# Editing a nanobody against a 3-keto-disaccharide hydrolase domain-containing protein

The target is a 3-keto-disaccharide hydrolase domain-containing protein from Bacteroidota.

Target sequence: MKKSILSLSVLGLLASACGSAEKGDTEKESVQEEVAVKTETASQEEWTPLFNGQNLDGWTSYNKETVGPAWKVEDGVLYLDASNKENWQVNGGGDIVTDKVYGNFHLKLDWKISENGNSGIIFLVQELDKYKHSWNTGPEYQLLDNDGHPDGKIEKHRTGDLYDLIKATEEAENPVGEWNTSEIIVNQGKLTFKLNGVTTVETTLWNDSWNELIANSKFKNTEGFGQYQEGKIALQDHGNNVWFKNIMIKEL

Starting nanobody, numbered sequentially along the chain: QVQLQESGGGLVQAGGSLRLSCAASGSTFVVGNMGWYRQAPGKEREFVATILRDGSTIYADSVKGRFTISRDNAKNTVYLQMNSLKPEDTAVYYCAVELLEDELSVRGNYYWGQGTQVTVSS

Here is the predicted structure of the unmutated complex.
């Protein structure tokens, strides 16, 4: 517990390099930006929070400049309040995405979901005008009440699945309403999902086999799906209450 | 905006049949997957049957061979034909309908009906 605070002190030291206001010379800024990307990747071998526990700094609604008001923070928990719907959609909802882009990463978070709930963690997401939804480009770690939600009866749509592509090898979810820990690891084209410490998916991205998975899925005609080697992380609004905490990332 | 109208419930003798309907009405949506769930007093809601957008079907083991799910896409309606009813089938039956933004959408939110009572007397 206290060691993560020590790691935050190291991050604070990196933040004191706010000498970014040092009016970086053009060549040094170019080198600093390339080095900062490499340094951030190397120096981010420690866990850093994507969610600060207090507010939604670092997040926006997909293709928006603000976060929809249905996403709320209480007692260190980020949640979607899906109680107010208009036109079958959560009023003030929508998926939320990180400000930062990640290539190789290890994401870890805790989540819980309402009875009959559906949500997801979507990664490698592109925010471009031609992509109306985060799922146009980003593959998804499925979060679901497997017994209560209709998708729970559809192969490859259950908790811990790589949505519509790969069925989890084991079902390791805790009962609905209880917290789960999920992990997504992308490293040099290798994708790993974990649920409560159990590996549920392992696959290789961006090869012929990957493209065959897409071609045999609901995404076969979805331009750009699963084709980007870096992107943002999104938390899905699928119309149900969902809670997240301890959202941590390590760049690899 | 979107309304789900369930009908066809009621009281029936064991061995009898009922046909449930659930029609989705409103504008500006495409209907995806559709299904039926049920909840007996004091019990958790349980899956009964689903019919996917492509017409394929999935049934709970407890109803296989007795219940048939079907859909009429022109009417945005899902049906549940329930034959050889048993007292254990007594429950409130709920439809669940996935609503999509357009024909190209691969996912949508689910809406639930208000439920229709089915009572099977012995």
């Amino acid at each position: 517990m206290k060691k993560s605070i020590l790691s935050l002190s190291v991050l604070g030291l990196l933040a004191s390099a706010c000498g970014s206001a040092e009016k970086g010379d053009t060549e040094k800024e170019s080198v600093q930006e390339e080095v900062a990307v490499k340094t951030e990747t190397a120096s981010q071998e420690e866990w850093t929070p994507l969610f600060n526990g207090q507010n939604l700094d670092g997040w926006t609604s997909y293709n928006k400049e603000t976060v929809g008001p249905a996403w709320k923070v209480e007692d260190g928990v980020l949640y979607l309040d899906a109680s107010n719907k208009e036109n079958w959609q959560v009023n003030g909802g929508g998926d939320i995405v990180t400000d930062k882009v990640y290539g190789n990463f290890h994401l870890k978070l805790d989540w819980k979901i309402s009875e009959n709930g559906n949500s997801g963690i979507i990664f490698l997401v592109q925010e471009l005008d031609k992509y109306k939804h985060s799922w146009n480009t980003g593959p998804e770690y499925q979060l679901l009440d497997n017994d209560g939600h209709p998708d729970g009866k559809i192969e490859k749509h259950r908790t811990g699945d790589l949505y519509d592509l790969i069925k989890a090898t084991e079902e390791a979810e805790n009962p609905v309403g209880e917290w789960n820990t999920s992990e997504i690891i992308v490293n040099q084209g290798k994708l790993t999902f974990k649920l409560n410490g159990v590996t549920t998916v392992e696959t290789t991205l961006w090869n012929d086999s990957w493209n065959e998975l897409i071609a045999n899925s609901k995404f076969k005609n979805t331009e750009g799906f699963g084709q980007y080697q870096e992107g943002k992380i999104a938390l899905q609004d699928h119309g149900n209450n969902v809670w997240f905490k301890n959202i941590m990332i390590k760049e690899l | 905006q979107v309304q789900l109208q369930e009908s066809g419930g009621g009281l029936v003798q064991a061995g009898g049949s009922l046909r449930l309907s659930c029609a989705a009405s409103g504008s500006t949506f495409v209907v995806g997957n559709m299904g039926w769930y049920r909840q007996a007093p004091g019990k958790e809601r349980e899956f009964v049957a689903t019919i996917l957008r492509d017409g394929s079907t999935i049934y709970a083991d407890s109803v296989k061979g007795r219940f048939t799910i079907s859909r009429d896409n022109a009417k945005n309606t899902v049906y549940l034909q329930m034959n050889s009813l048993k007292p254990e089938d007594t429950a409130v039956y709920y439809c669940a309908v996935e609503l999509l933004e357009d024909e190209l959408s691969v996912r949508g939110n689910y809406y639930w009906g208000q439920g229709t009572q089915v009572t099977v007397s012995s």

All structures and binding effects here come from calculation, not experiment.

## CDR3 and its aromatic neighbors on the target

Q: What does V to F at position 106, in the binder's CDR3, do?

A: The mutant is predicted to bind worse than the starting design. Like valine, phenylalanine rests against target W135, K218 and F219 and hydrogen-bonds to K218 through its backbone. Next door, however, binder R107 loses its salt bridge to target D151 and its hydrogen bond to H238. The ring may be too bulky to fit without shifting the loop.

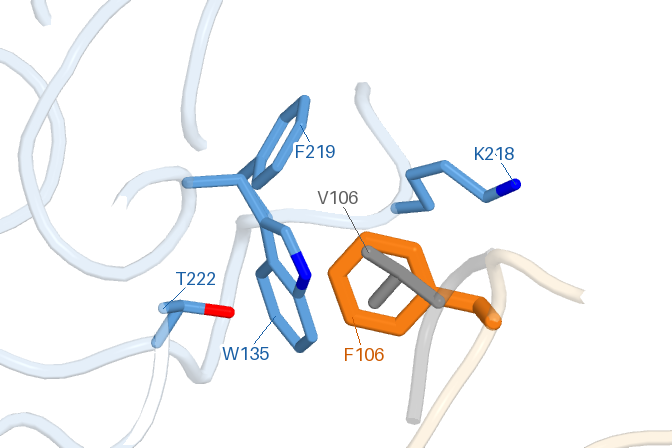
V to F at position 106 beside target W135, K218 and F219, with the old side chain gray, the new one orange and target residues blue. Only one of the repeated predictions is pictured each time, with dashes for its possible hydrogen bonds; only those that persist from model to model count as bonds in the text.

Q: What about S to V at position 27 in CDR1, with Y to H at position 110 in CDR3?

A: The calculation rates this level with the start, which remains the best design so far. Position 27 gives up a faint contact with target W88. H110 still lies against target H149 and P150 but lacks tyrosine's hydrogen bond to D151. Binder D102 also loses its salt bridge to target K132, and R107 its links to D151 and H238. The contacts do not explain why these losses cost so little.

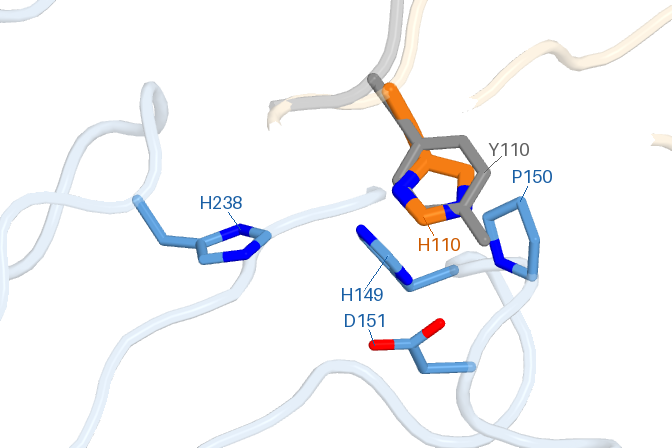
Y to H at position 110, with target H149, P150 and D151.

Q: How does V to Y at position 106 fare?

A: It is disfavored by the calculation. Tyrosine keeps valine's contacts, reaches target Y163, and hydrogen-bonds to E140 and Q236. Binder R107 gains a bond to Q236 but again loses its salt bridge to D151. Both rings tried here disturb that neighbor, suggesting that fit matters more than added contacts.

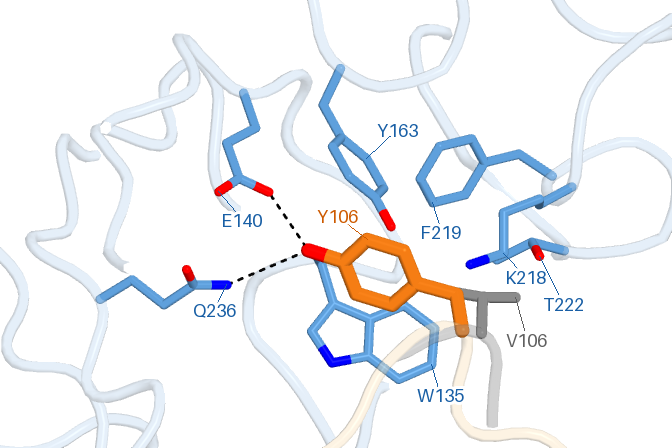
V to Y at position 106, with target W135, E140, Y163, K218 and Q236.

## CDR3 and the target's polar side chains

Q: What follows from E to S at position 101?

A: Predicted binding gets worse, so the starting design stays. Glutamate hydrogen-bonds to target H133, whereas serine only grazes Q89 and is probably too short to replace that bond. A new hydrogen bond from framework R45 to the backbone of target G148 does not appear to compensate.

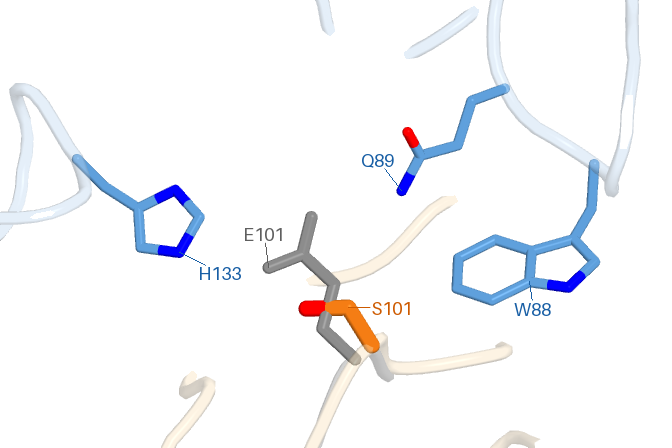
E to S at position 101, with target W88, Q89 and H133.

Q: And R to K at position 107?

A: This edit is favored by the calculation and gives the best design so far. Lysine retains arginine's salt bridge to target E140, hydrogen bonds to N118 and Q142, and packing against Y163 and H238. It trades bonds to D151 and H238 for one to Q236. The backbone of binder V106 gains a bond to Y163, while binder Y111 loses its contacts with W88. The slimmer charged tip may let the loop settle more comfortably.

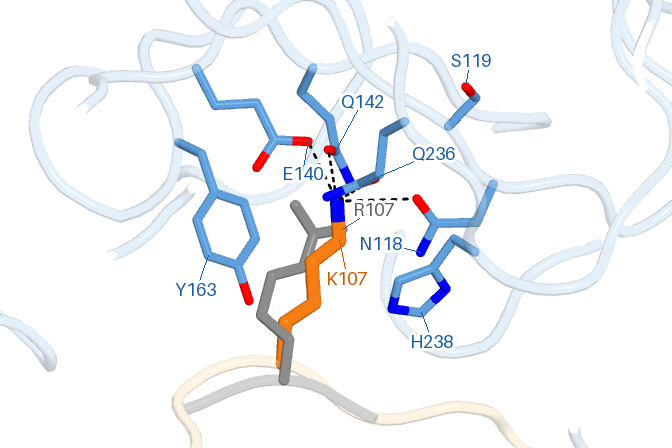
R to K at position 107, with target N118, E140, Q142 and Q236.

## CDR3 around target H238 and W88

Q: What happens with G to Y at position 108 and Y to V at position 110?

A: The mutant is predicted to bind far worse than the best design so far. Y108 keeps the backbone bond to target H238 and adds a hydrogen bond to K218. V110 stays against H149 and P150 but cannot bond to D151, and binder K107 loses its bond to N118. Glycine may allow a backbone shape that tyrosine strains, though neither edit is tested alone.

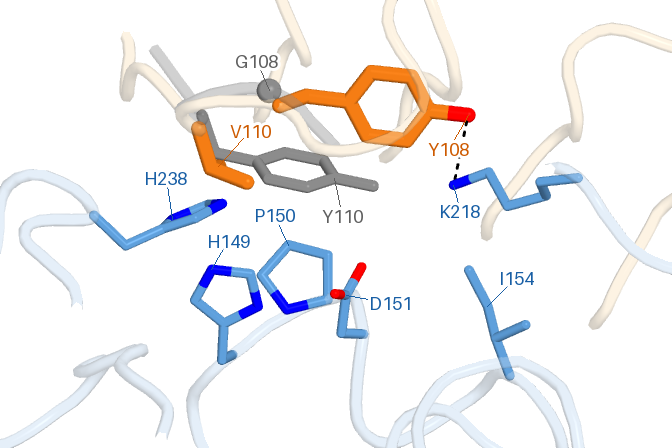
Y to V at position 110 and G to Y at position 108, with target P150, D151, K218 and H238.

Q: Does N to S at position 109 matter?

A: Predicted binding is essentially unchanged, and the edit is dropped. Asparagine hydrogen-bonds to the backbone of target W88, while serine only brushes W88 and H238. Binder Y111 regains its packing on W88 as F29 and L99 lose theirs, so the changes may offset each other.

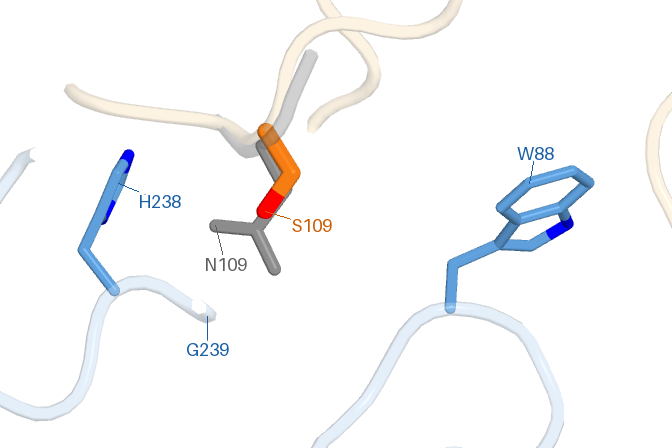
N to S at position 109, with target W88, H238 and G239.

Q: What comes of L to M at position 104 with K to T at position 107?

A: The calculation finds little difference, and neither edit is kept. M104, like leucine, skims target W135, and it also brushes N221. T107 gives up lysine's polar network, including the E140 salt bridge, for packing on W135 and a hydrogen bond to H238. Binder V106 and G108 lose backbone bonds to Y163 and H238, respectively. The contacts do not explain the tie, but a positive charge at 107 seems dispensable.

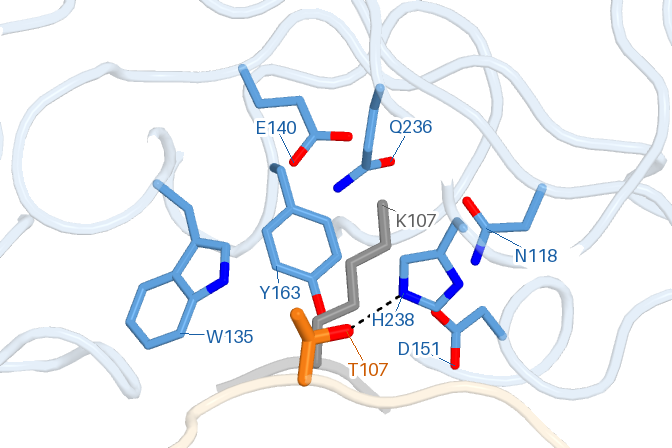
K to T at position 107, with target W135, E140, Y163 and H238.

Q: How about L to D at position 104 with N to Y at position 109?

A: This pair is predicted to bind better, and both edits join K107 in the best design so far. Position 104 remains in only light contact with target W135. Y109 replaces the bond to W88's backbone with broad packing against target K85, W88, Q89, V90, H238 and G239, plus a hydrogen bond to D237. That coverage is a plausible source of the gain, but aspartate may contribute too.

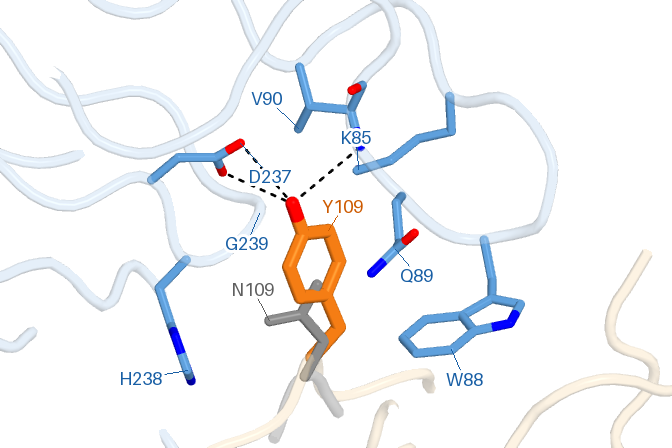
N to Y at position 109, with target K85, W88, D237 and H238.

Q: What is the effect of L to I at position 99 with K to Y at position 107?

A: The mutant ties with the best design so far in the calculation and is set aside. I99 packs against target W88 as leucine does. Y107 keeps contact with Y163 and H238 and the bond to Q236, and adds W135, but loses the links to E140, N118 and Q142. Binder V2 and F29 leave W88, and V106 loses its backbone bond to Y163. Aromatic packing may make up for the lost polar bonds.

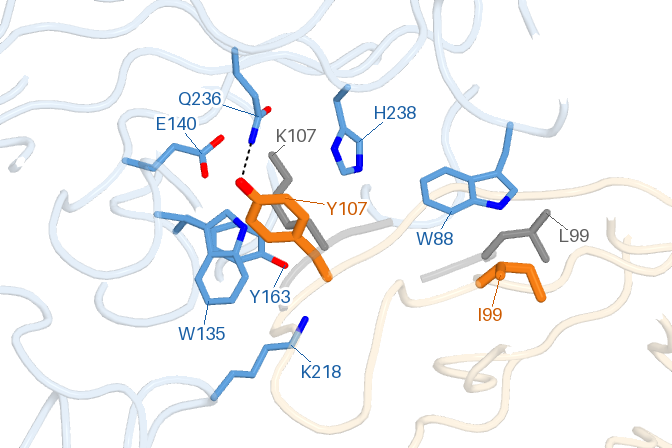
K to Y at position 107 and L to I at position 99, with target W88, W135, Y163 and H238.

## The patches at target P150 and D237

Q: What do S to N at position 27 and Y to N at position 110 change?

A: Predicted binding hardly moves, so neither is retained. Position 27 again loses its slight touch on target W88. N110 keeps contact with P150 but not H149, suggesting that a ring is optional here.

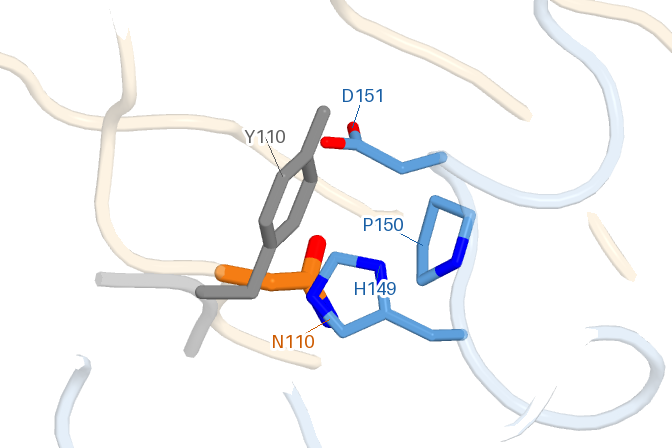
Y to N at position 110, with target H149, P150 and D151.

Q: What about Y to R at position 109?

A: The calculation has no clear preference, and tyrosine stays. Arginine still lies against target W88, H238 and G239, though no longer K85 or V90. It hydrogen-bonds to Q89 and to the backbone of D237, and forms a salt bridge with D237. These polar bonds may balance the reduced packing.

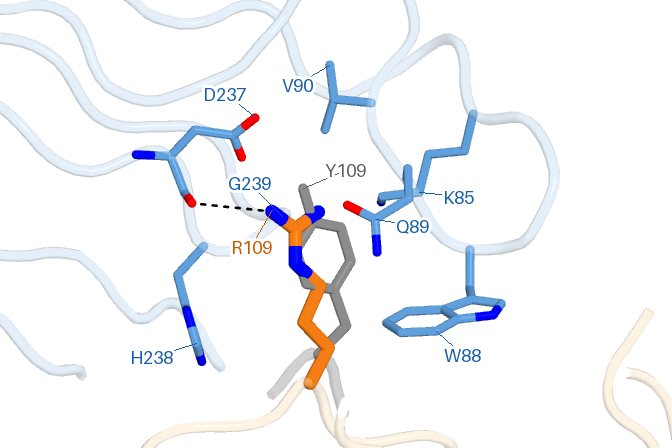
Y to R at position 109, with target W88, Q89, D237 and H238.

## The surfaces at target I154 and W135

Q: How does I to V at position 58 in CDR2, with S to H at position 105 in CDR3, turn out?

A: The calculation favors this mutant, which becomes the best design so far. Isoleucine rests on target I154, whereas valine merely grazes K153. Histidine packs against target H133 and W135, where serine only skims W135. Binder E101 gains packing and a hydrogen bond with W88, and Y110 regains its bond to D151, while V2, F29 and L99 leave W88. Histidine's ring plausibly suits its aromatic neighbors, but the edits are not separated.

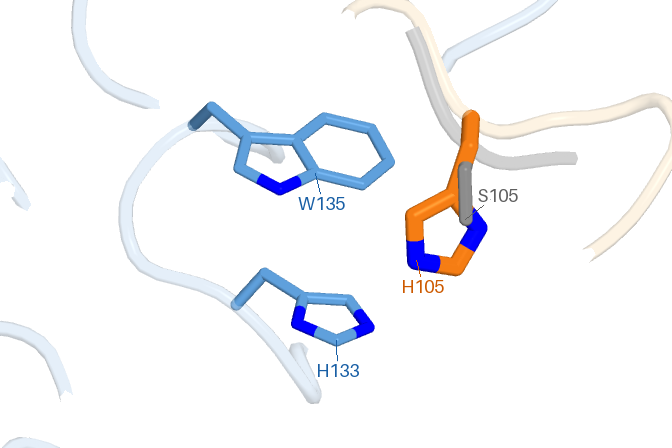
S to H at position 105, with target H133 and W135.

Q: What results from V to L at position 106 with Y to M at position 109?

A: The mutant is predicted to bind worse and is discarded. Leucine keeps the contacts with target W135, K218 and F219 but loses valine's packing and backbone bond with Y163. M109 retains W88 and H238 and adds K85 and G239, while binder E101 loses its bond to W88. Crowding at 106 would fit the earlier aromatic edits, although methionine may share the responsibility.

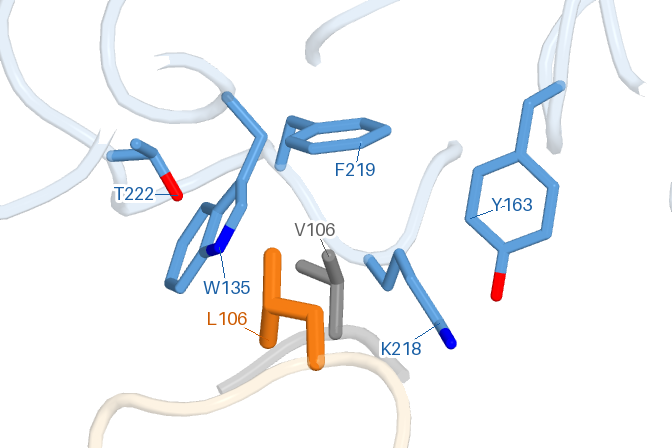
V to L at position 106, with target W135, Y163, K218 and F219.

## What this target wants

The best design overall is predicted to bind far better than the start, with a confidently modelled interface. It carries I to V at position 58, L to D at 104, S to H at 105, R to K at 107 and N to Y at 109.

Final sequence: QVQLQESGGGLVQAGGSLRLSCAASGSTFVVGNMGWYRQAPGKEREFVATILRDGSTVYADSVKGRFTISRDNAKNTVYLQMNSLKPEDTAVYYCAVELLEDEDHVKGYYYWGQGTQVTVSS

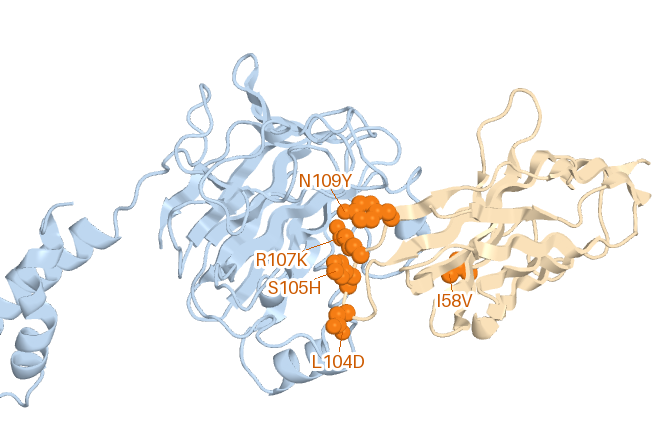
The whole final complex, with the target pale blue, the binder pale orange and side chains that differ from the start as orange spheres.

The predictions favor an interface carried by CDR3, supported by framework Y37 and W112 on target P150, F47 on K153, and CDR2's L52 on I154. They prefer compact valine at binder position 106, against target W135, Y163, K218 and F219. At 107, lysine suits the polar site around target E140 better than arginine, though threonine and tyrosine are tolerated in paired edits.

A long side chain at 109, tyrosine or arginine, covers target W88 and H238, and histidine at 105 meets H133 and W135. The predicted gains at both positions come with companion edits. Position 110 accepts smaller polar residues that stay against target P150.

The calculations argue against enlarging position 106, shortening E101 to serine, or combining tyrosine at 108 with valine at 110.